Designing a nanobody against a thiamin-binding domain

The target is the thiamin pyrophosphokinase thiamin-binding domain-containing protein from Candidatus Atribacteria bacterium 4572_76.

Target sequence: MTAFIKEPGLEMGIIEREKIFFRKIGAGLSLIPLDEKVSGVTITGCKYSLEAGSLLRYKTRGISNIIEQEKAVITVENGLLSYVLNNDISSSTIPD

Starting nanobody, numbered sequentially along the chain: QVQLQESGGGLVQAGGSLRLSCAASGRLSDFRNVGWFRQAPGKEREFVAAIEWSSGSTYDADSVKGRFAISRDNAKNTVYLQMNSLKPEDTAVYYCAAQGYNAYYDSAEFYQYWGQGTQVTVSS

Predicted starting complex, target first:
């Protein structure tokens, strides 16, 4: 069972293997490791991609992302991630 | 996938200047940070400078602060490293690198894409 929390404009949950976001273009997406190291992380459909990379719990600087495609996919090979999805449009104003 | 290619390395006298360039096959604006690292013989790869693409904010290693400057050209999809007041200890292979989601701009382990490197040799 995948646990998640929904508030207006905010969704939170846990990713064990895969999470797919549909129709969330412009939403802010933050990934937060629940283990000391989460590995094999692949991010597609977002402004910033990751290809089988690692995320460290003790290194939290700059963990936000923006969904840019109708389908955004996060996969994880080892460890647990939590996510925070913010549908507040403010994330779409990040300058180039 | 992005391919990074450095150019501009060479032999230069101490006190001289070089400008390194890094060209990319894909949009550098798709990355959070683009940076330069260097590796001298027998030493570990060392952070030199990075630029956060969206903001233009720059970061320099203490060993090169005031002498080296990283910059970008969005239209040319290129990042540069201007190297002034060069010293023999700056002799190294210089690598361009890019990181996507991770924002650890000074940690080589979190850069996903790397160039082949360009040799900079500073003679005394």
């Amino acid at each position: 069972m995948t646990a998640f929390i929904k508030e207006p404009g905010l969704e939170m949950g846990i990713i064990e293997r895969e999470k797919i976001f549909f129709r969330k273009i412009g939403a802010g997406l933050s990934l937060i490791p629940l283990d000391e190291k989460v590995s094999g992380v692949t991010i597609t459909g977002c402004k910033y991609s990751l290809e089988a990379g690692s995320l460290l719990r003790y290194k939290t600087r700059g963990i936000s992302n923006i969904i840019e495609q109708e389908k955004a996919v996060i996969t994880v090979e080892n460890g647990l991630l939590s996510y925070v999805l913010n549908n507040d449009i403010s994330s779409s104003t990040i300058p180039d | 996938q992005v391919q990074l290619q450095e150019s501009g390395g060479g032999l230069v006298q101490a006190g001289g200047s070089l400008r390194l360039s890094c060209a990319a096959s894909g949009r550098l604006s798709d990355f959070r940070n683009v940076g330069w690292f260097r590796q001298a013989p027998g030493k570990e790869r060392e952070f030199v400078a990075a630029i956060e693409w969206s903001s233009g904010s720059t970061y320099d290693a203490d060993s090169v602060k005031g002498r080296f400057a990283i910059s970008r050209d969005n239209a040319k999809n290129t990042v540069y490293l201007q190297m002034n007041s060069l010293k023999p200890e700056d002799t190294a292979v210089y690598y361009c690198a890019a990181q996507g989601y991770n924002a650890y701009y000074d940690s080589a382990e979190f850069y996903q894409y790397w160039g082949q490197g360009t040799q900079v040799t500073v003679s005394s």

All structures and binding outcomes here are computed predictions, and none has been measured.

Is F31V+G100K a predicted gain, a loss or neutral for binding? A large loss, with no reliable pose. The binder's F31 (CDR1) only grazes target Y48, and its G100 (CDR3) grazes target Y48 and S49. Valine removes an aromatic ring and lysine may crowd a tight spot, but their effects cannot be separated.

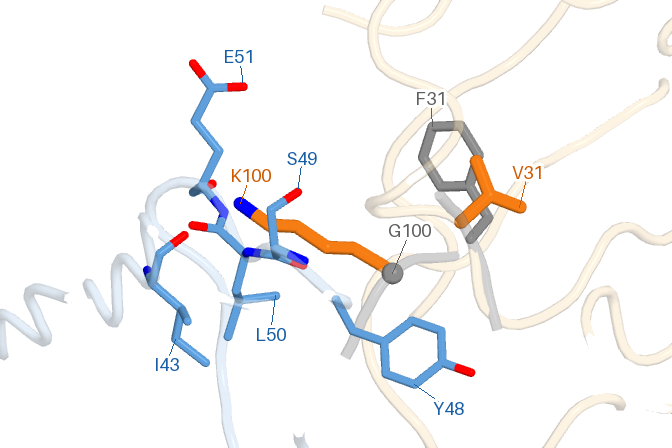
F31V+G100K on the earlier pose near target Y48, S49 and L50, with old side chains gray, new ones orange and target residues blue. Each close-up shows one of several predicted models, with close polar atoms joined by dashes; the discussion ignores those that don't recur across predictions.

Is F31S+F110I likely to strengthen binding? No, it probably weakens it greatly, and the model cannot place the binder with confidence. Two aromatic rings go at once, including that of F110 in CDR3, which rests against target L56. Either loss could matter.

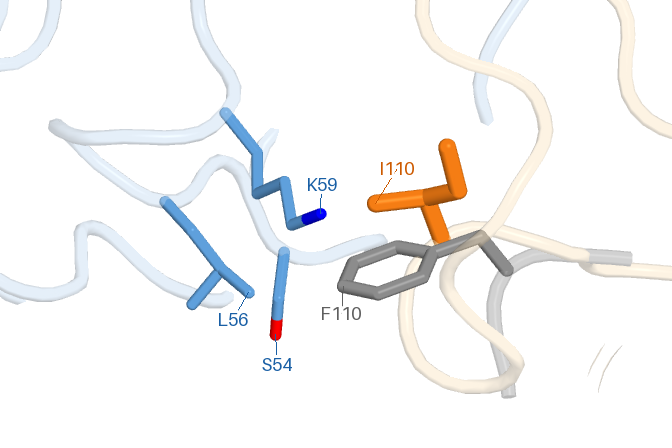
F110I near target S54, L56 and K59.

Does S54D damage predicted binding? It doesn't; binding improves. The binder's CDR2 serine only brushes target Y48, whereas aspartate hydrogen-bonds to it and forms a salt bridge with target K47. A negative charge beside that lysine plausibly explains the gain, and this candidate becomes the best design so far.

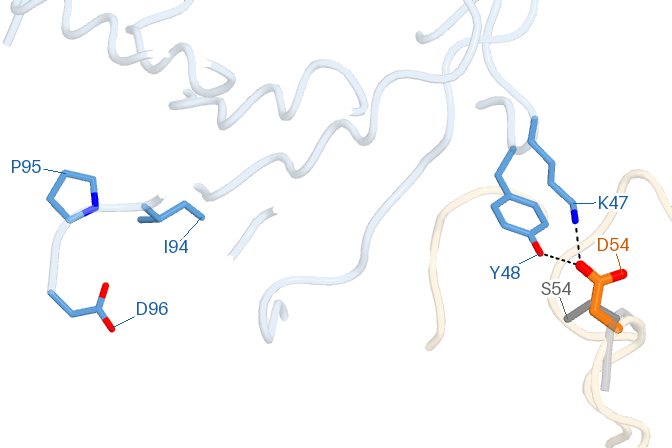
S54D near target K47 and Y48.

How does E109V affect the modelled bound state? It is strongly destabilised, and no dependable pose emerges. The binder's E109, in CDR3, has no lasting contact with the target, so the contacts do not explain this result.

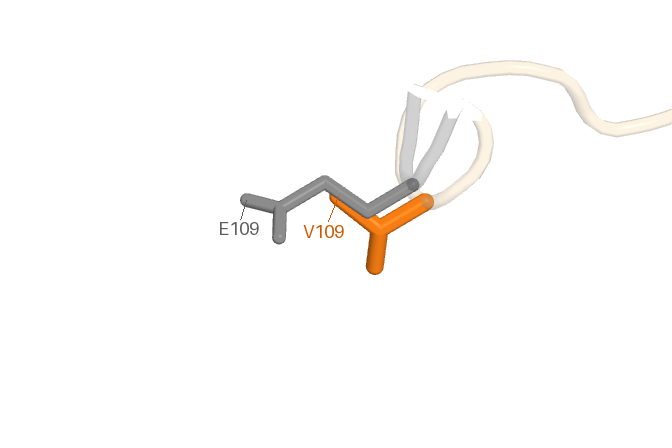
E109V, with no target residue close enough to draw.

Does R32I+D54S count as a predicted gain, a loss or neutral? A large loss, with no trustworthy pose. The binder's R32 (CDR1) lies against target Y48 and I63 and hydrogen-bonds to the backbone of target S64, a bond isoleucine's side chain cannot make. D54S removes the salt bridge, but the starting design docks with that serine, which points to the missing arginine.

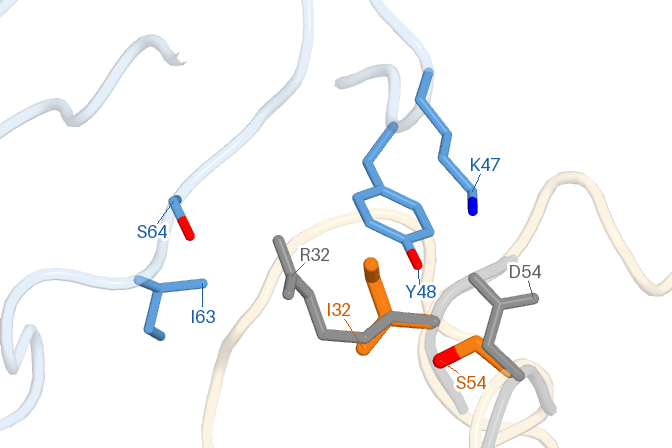
R32I+D54S on the earlier pose near target K47, Y48, I63 and S64.

Is D30N+D54F likely to tighten binding? No, it probably weakens it severely, leaving the pose uncertain. The binder's D30 (CDR1) lightly touches target K47 and Y48, while its D54 bonds to both. Each change removes a negative charge near the lysine, so both are suspects.

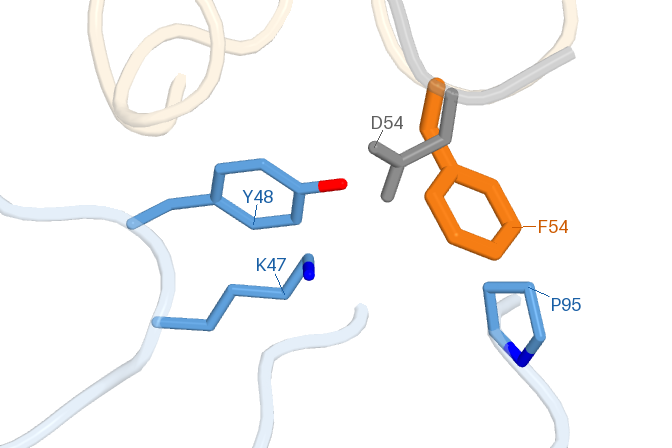
D54F near target K47, Y48 and P95.

Does D54E+Y104S harm predicted binding? It does; binding suffers. Glutamate keeps the salt bridge to target K47 but loses the hydrogen bond to target Y48. In CDR3, Y104 leans on target K59, whereas serine just skims target L56 and K59. Either thinned contact could be responsible.

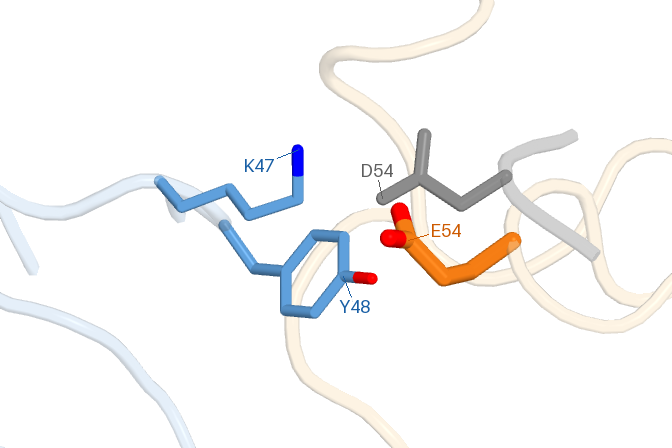
D54E near target K47 and Y48.

What is the impact of N102T on the modelled bound state? It is greatly destabilised. The CDR3 asparagine hydrogen-bonds to the backbone of target S54, while the shorter threonine merely grazes target I63. This pose seems to need that bond, even though the binder's Y104 gains one to the backbone of target L56.

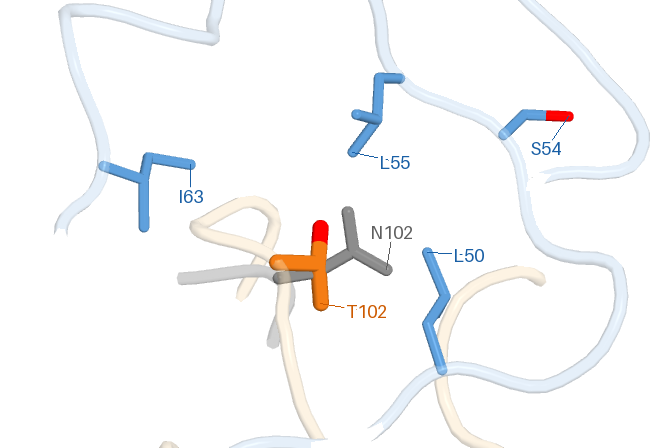
N102T near target S54, L55 and I63.

Would you label Y101F a predicted gain, a loss or neutral? A large loss. The CDR3 tyrosine nestles among target residues including L31, I43, Y48 and L55, and hydrogen-bonds to the backbones of target L31 and I63. Phenylalanine keeps the packing but loses those bonds, suggesting that the hydroxyl anchors this pose.

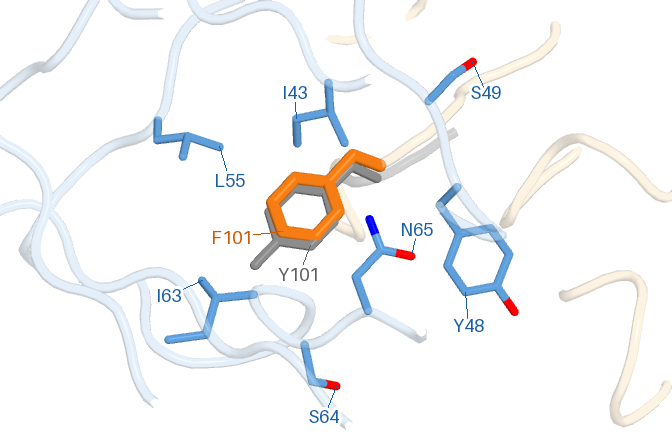
Y101F near target I43, Y48, L55 and I63.

Is S55G likely to strengthen binding? Yes, likely. Neither residue at this CDR2 position makes steady contact, but the pose shifts, perhaps because glycine frees the loop. The binder's Y101 gains hydrogen bonds to the backbones of target Y48 and S49. Its R32 leaves target Y48, and its D54 loses both bonds to target K47 and Y48. The change is carried forward alongside S54D.

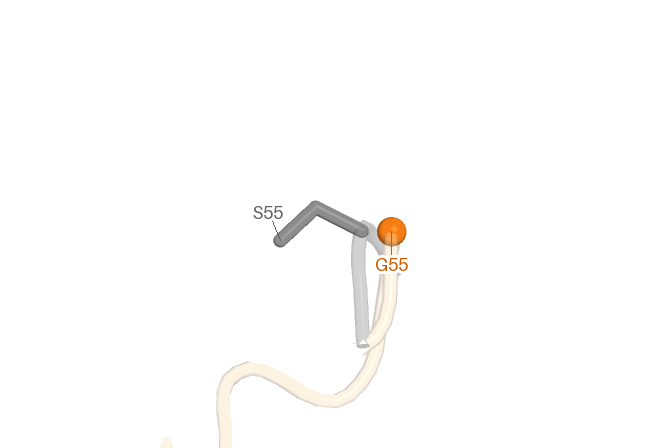
S55G, with the old binder laid onto the new pose and no target residue close enough to draw.

Does Y101F damage predicted binding in this new pose? It does; binding suffers badly. The tyrosine now hydrogen-bonds to target N65 and the backbones of target Y48 and S49, and phenylalanine keeps none of these bonds. The binder's E109 and F110 also lose packing on target L50 and I63, respectively, so the hydroxyl may help position the loop.

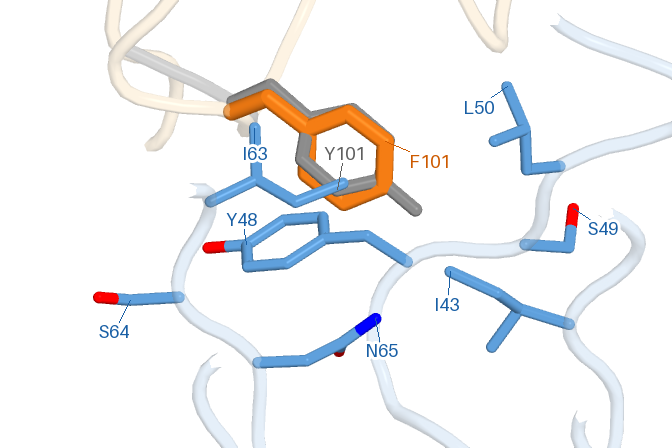
Y101F near target Y48, S49, I63 and N65.

How would you characterise the effect of Q99G+N102T on the modelled bound state? It is stabilised. CDR3 position 99 has no steady contact before or after, but T102 settles against target R61, whereas N102 had no lasting partner. The binder's D30 and F31 engage target Y48 and its R32 bonds to the backbone of target G62, while Y101 releases target S49 and I63.

Threonine may be acceptable now because the shifted pose no longer uses the asparagine's hydrogen bond, though neither change can take sole credit. Both join the best design so far.

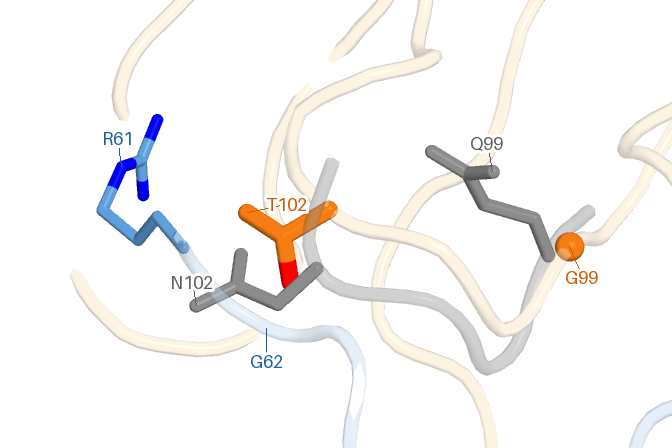
Q99G+N102T near target R61 and G62.

Is Y101N a gain, a loss or neutral for predicted binding? A large loss. Tyrosine stacks against target Y48 and hydrogen-bonds to its backbone and to target N65, whereas asparagine only packs against target I63. The binder's R32 also lets go of target G62 and S64. New contacts, including a salt bridge from binder D106 to target K59, apparently cannot replace the ring.

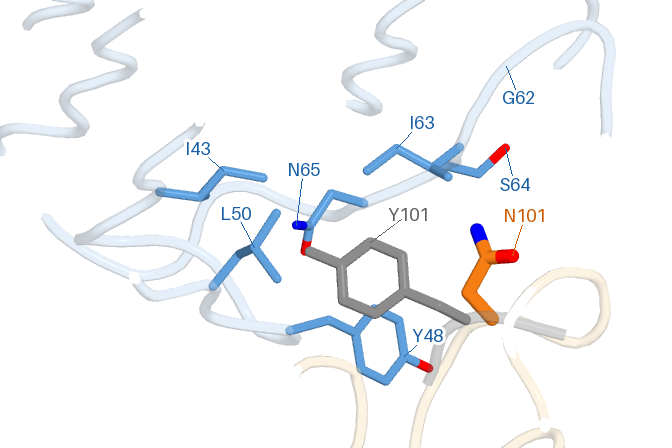
Y101N near target Y48, I63 and N65.

Is Y101F likely to strengthen binding in the present design? No, it is probably neutral. The hydrogen bonds go, but the ring stays against target Y48 and reaches target I43, while binder D106 pairs with target K59. These gains may offset the missing hydroxyl in this setting. Tyrosine is retained.

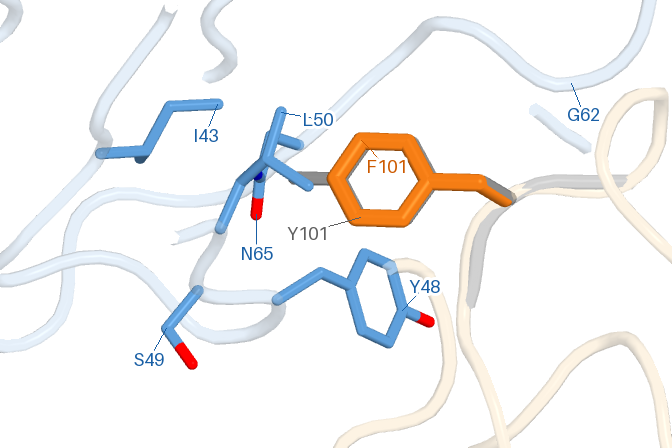
Y101F near target I43, Y48 and N65.

Does Y104W hurt predicted binding? It does, and heavily. Both rings lie against target L55 and K59, but only tyrosine hydrogen-bonds to the backbone of target L56. The larger ring seems a poor trade for that hydroxyl.

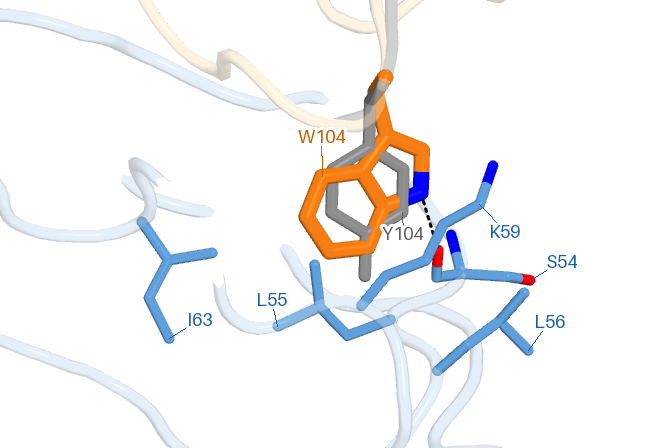
Y104W near target L55, L56 and K59.

What does Y59T+T102S do to the modelled bound state? It is strongly destabilised, with no convincing pose. The binder's Y59 (CDR2) hydrogen-bonds to target R61, and its T102 packs against the same arginine. Shortening both side chains may leave it unsupported, although their shares of the loss are unknown.

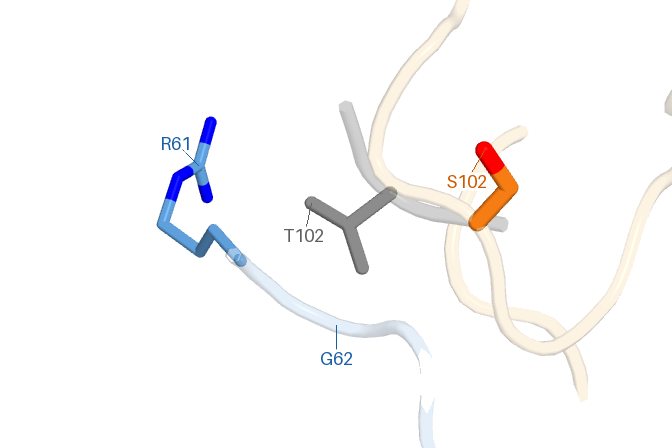
T102S on the earlier pose near target R61 and G62.

Does T102S+Y104W come out as a predicted gain, a loss or neutral? A large loss, with a shifted pose. Serine leaves target R61 and only brushes target I63, while tryptophan sits against target K59 and R61 without the bond to target L56. The salt bridge from binder E52 to target R61 also breaks. Y104W is harmful alone, so the serine's role remains unclear.

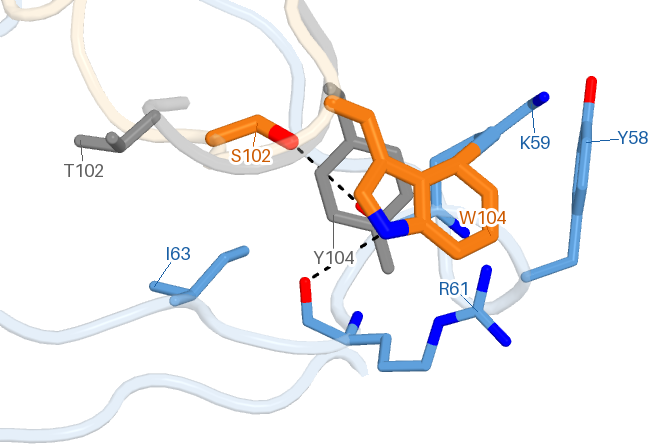
T102S+Y104W near target K59, R61 and I63, with the old binder laid onto the new pose.

Is G100P likely to improve binding? No, it probably weakens it greatly. Proline presses against target Y48, which glycine only grazes, and other CDR3 residues gain contacts. Yet the binder's R32 loses its backbone partners, target G62 and S64. Proline's rigidity may reshape the loop at the expense of that anchor.

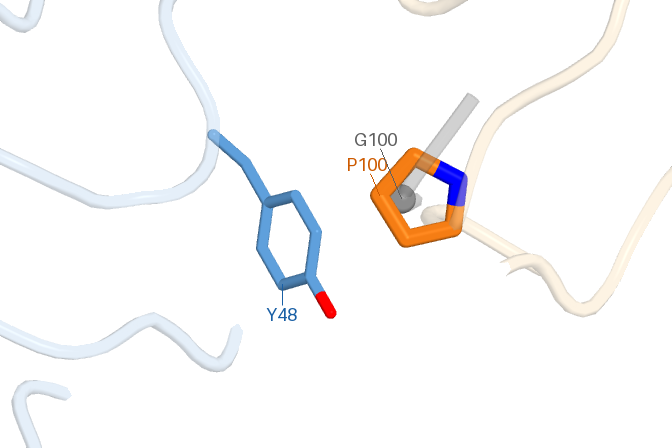
G100P near target Y48.

Does D54S+S107D+E109V damage predicted binding? It doesn't; binding improves, and all three changes are kept. Neither position 54 nor CDR3 position 107 has steady contact before or after, so the old salt bridge is no longer at stake. V109 lightly touches target L50 through G53, where glutamate grazes only L50 and G53. These faint contacts do not explain the gain or single out one change, and E109V fared very differently alone in the earlier pose.

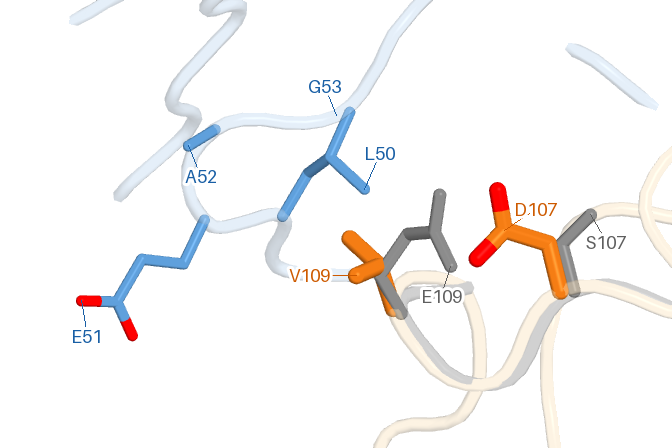
S107D+E109V near target L50, E51, A52 and G53.

That candidate is the best design overall. It carries S55G+Q99G+N102T+S107D+E109V relative to the start, has a confidently modelled interface, and is predicted to bind far better.

Final sequence: QVQLQESGGGLVQAGGSLRLSCAASGRLSDFRNVGWFRQAPGKEREFVAAIEWSGGSTYDADSVKGRFAISRDNAKNTVYLQMNSLKPEDTAVYYCAAGGYTAYYDDAVFYQYWGQGTQVTVSS

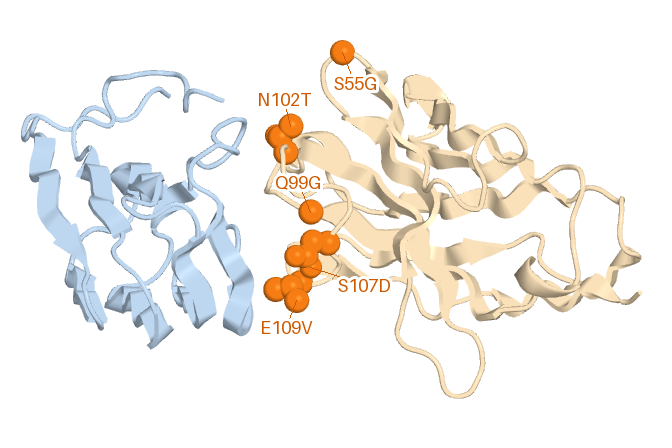
The whole final complex, with the target pale blue, the binder pale orange and side chains that differ from the start as orange spheres.

The predictions favor a binder that surrounds target Y48, using the backbone of D30, the ring of F31, Q112 and an aromatic residue at 101. Tyrosine is the safest choice there, since phenylalanine is tolerated in only one of three settings. They also favor arginine at binder position 32 to bond with target G62 and S64, and tyrosine at 104 to cover target L55 and K59 while reaching the backbone of target L56. In the final pose, target R61 is met by the acidic E52 and the compact T102, and the hydrophobic F110 covers target L50, G53 and L55.

The predictions argue against asparagine at 101, tryptophan at 104, proline at 100 and changes that dislodge R32. Glycine at 55 is favored, as is glycine at 99 together with T102. An acid facing target K47 appears useful only in the early pose, so each change is best judged again whenever the pose moves.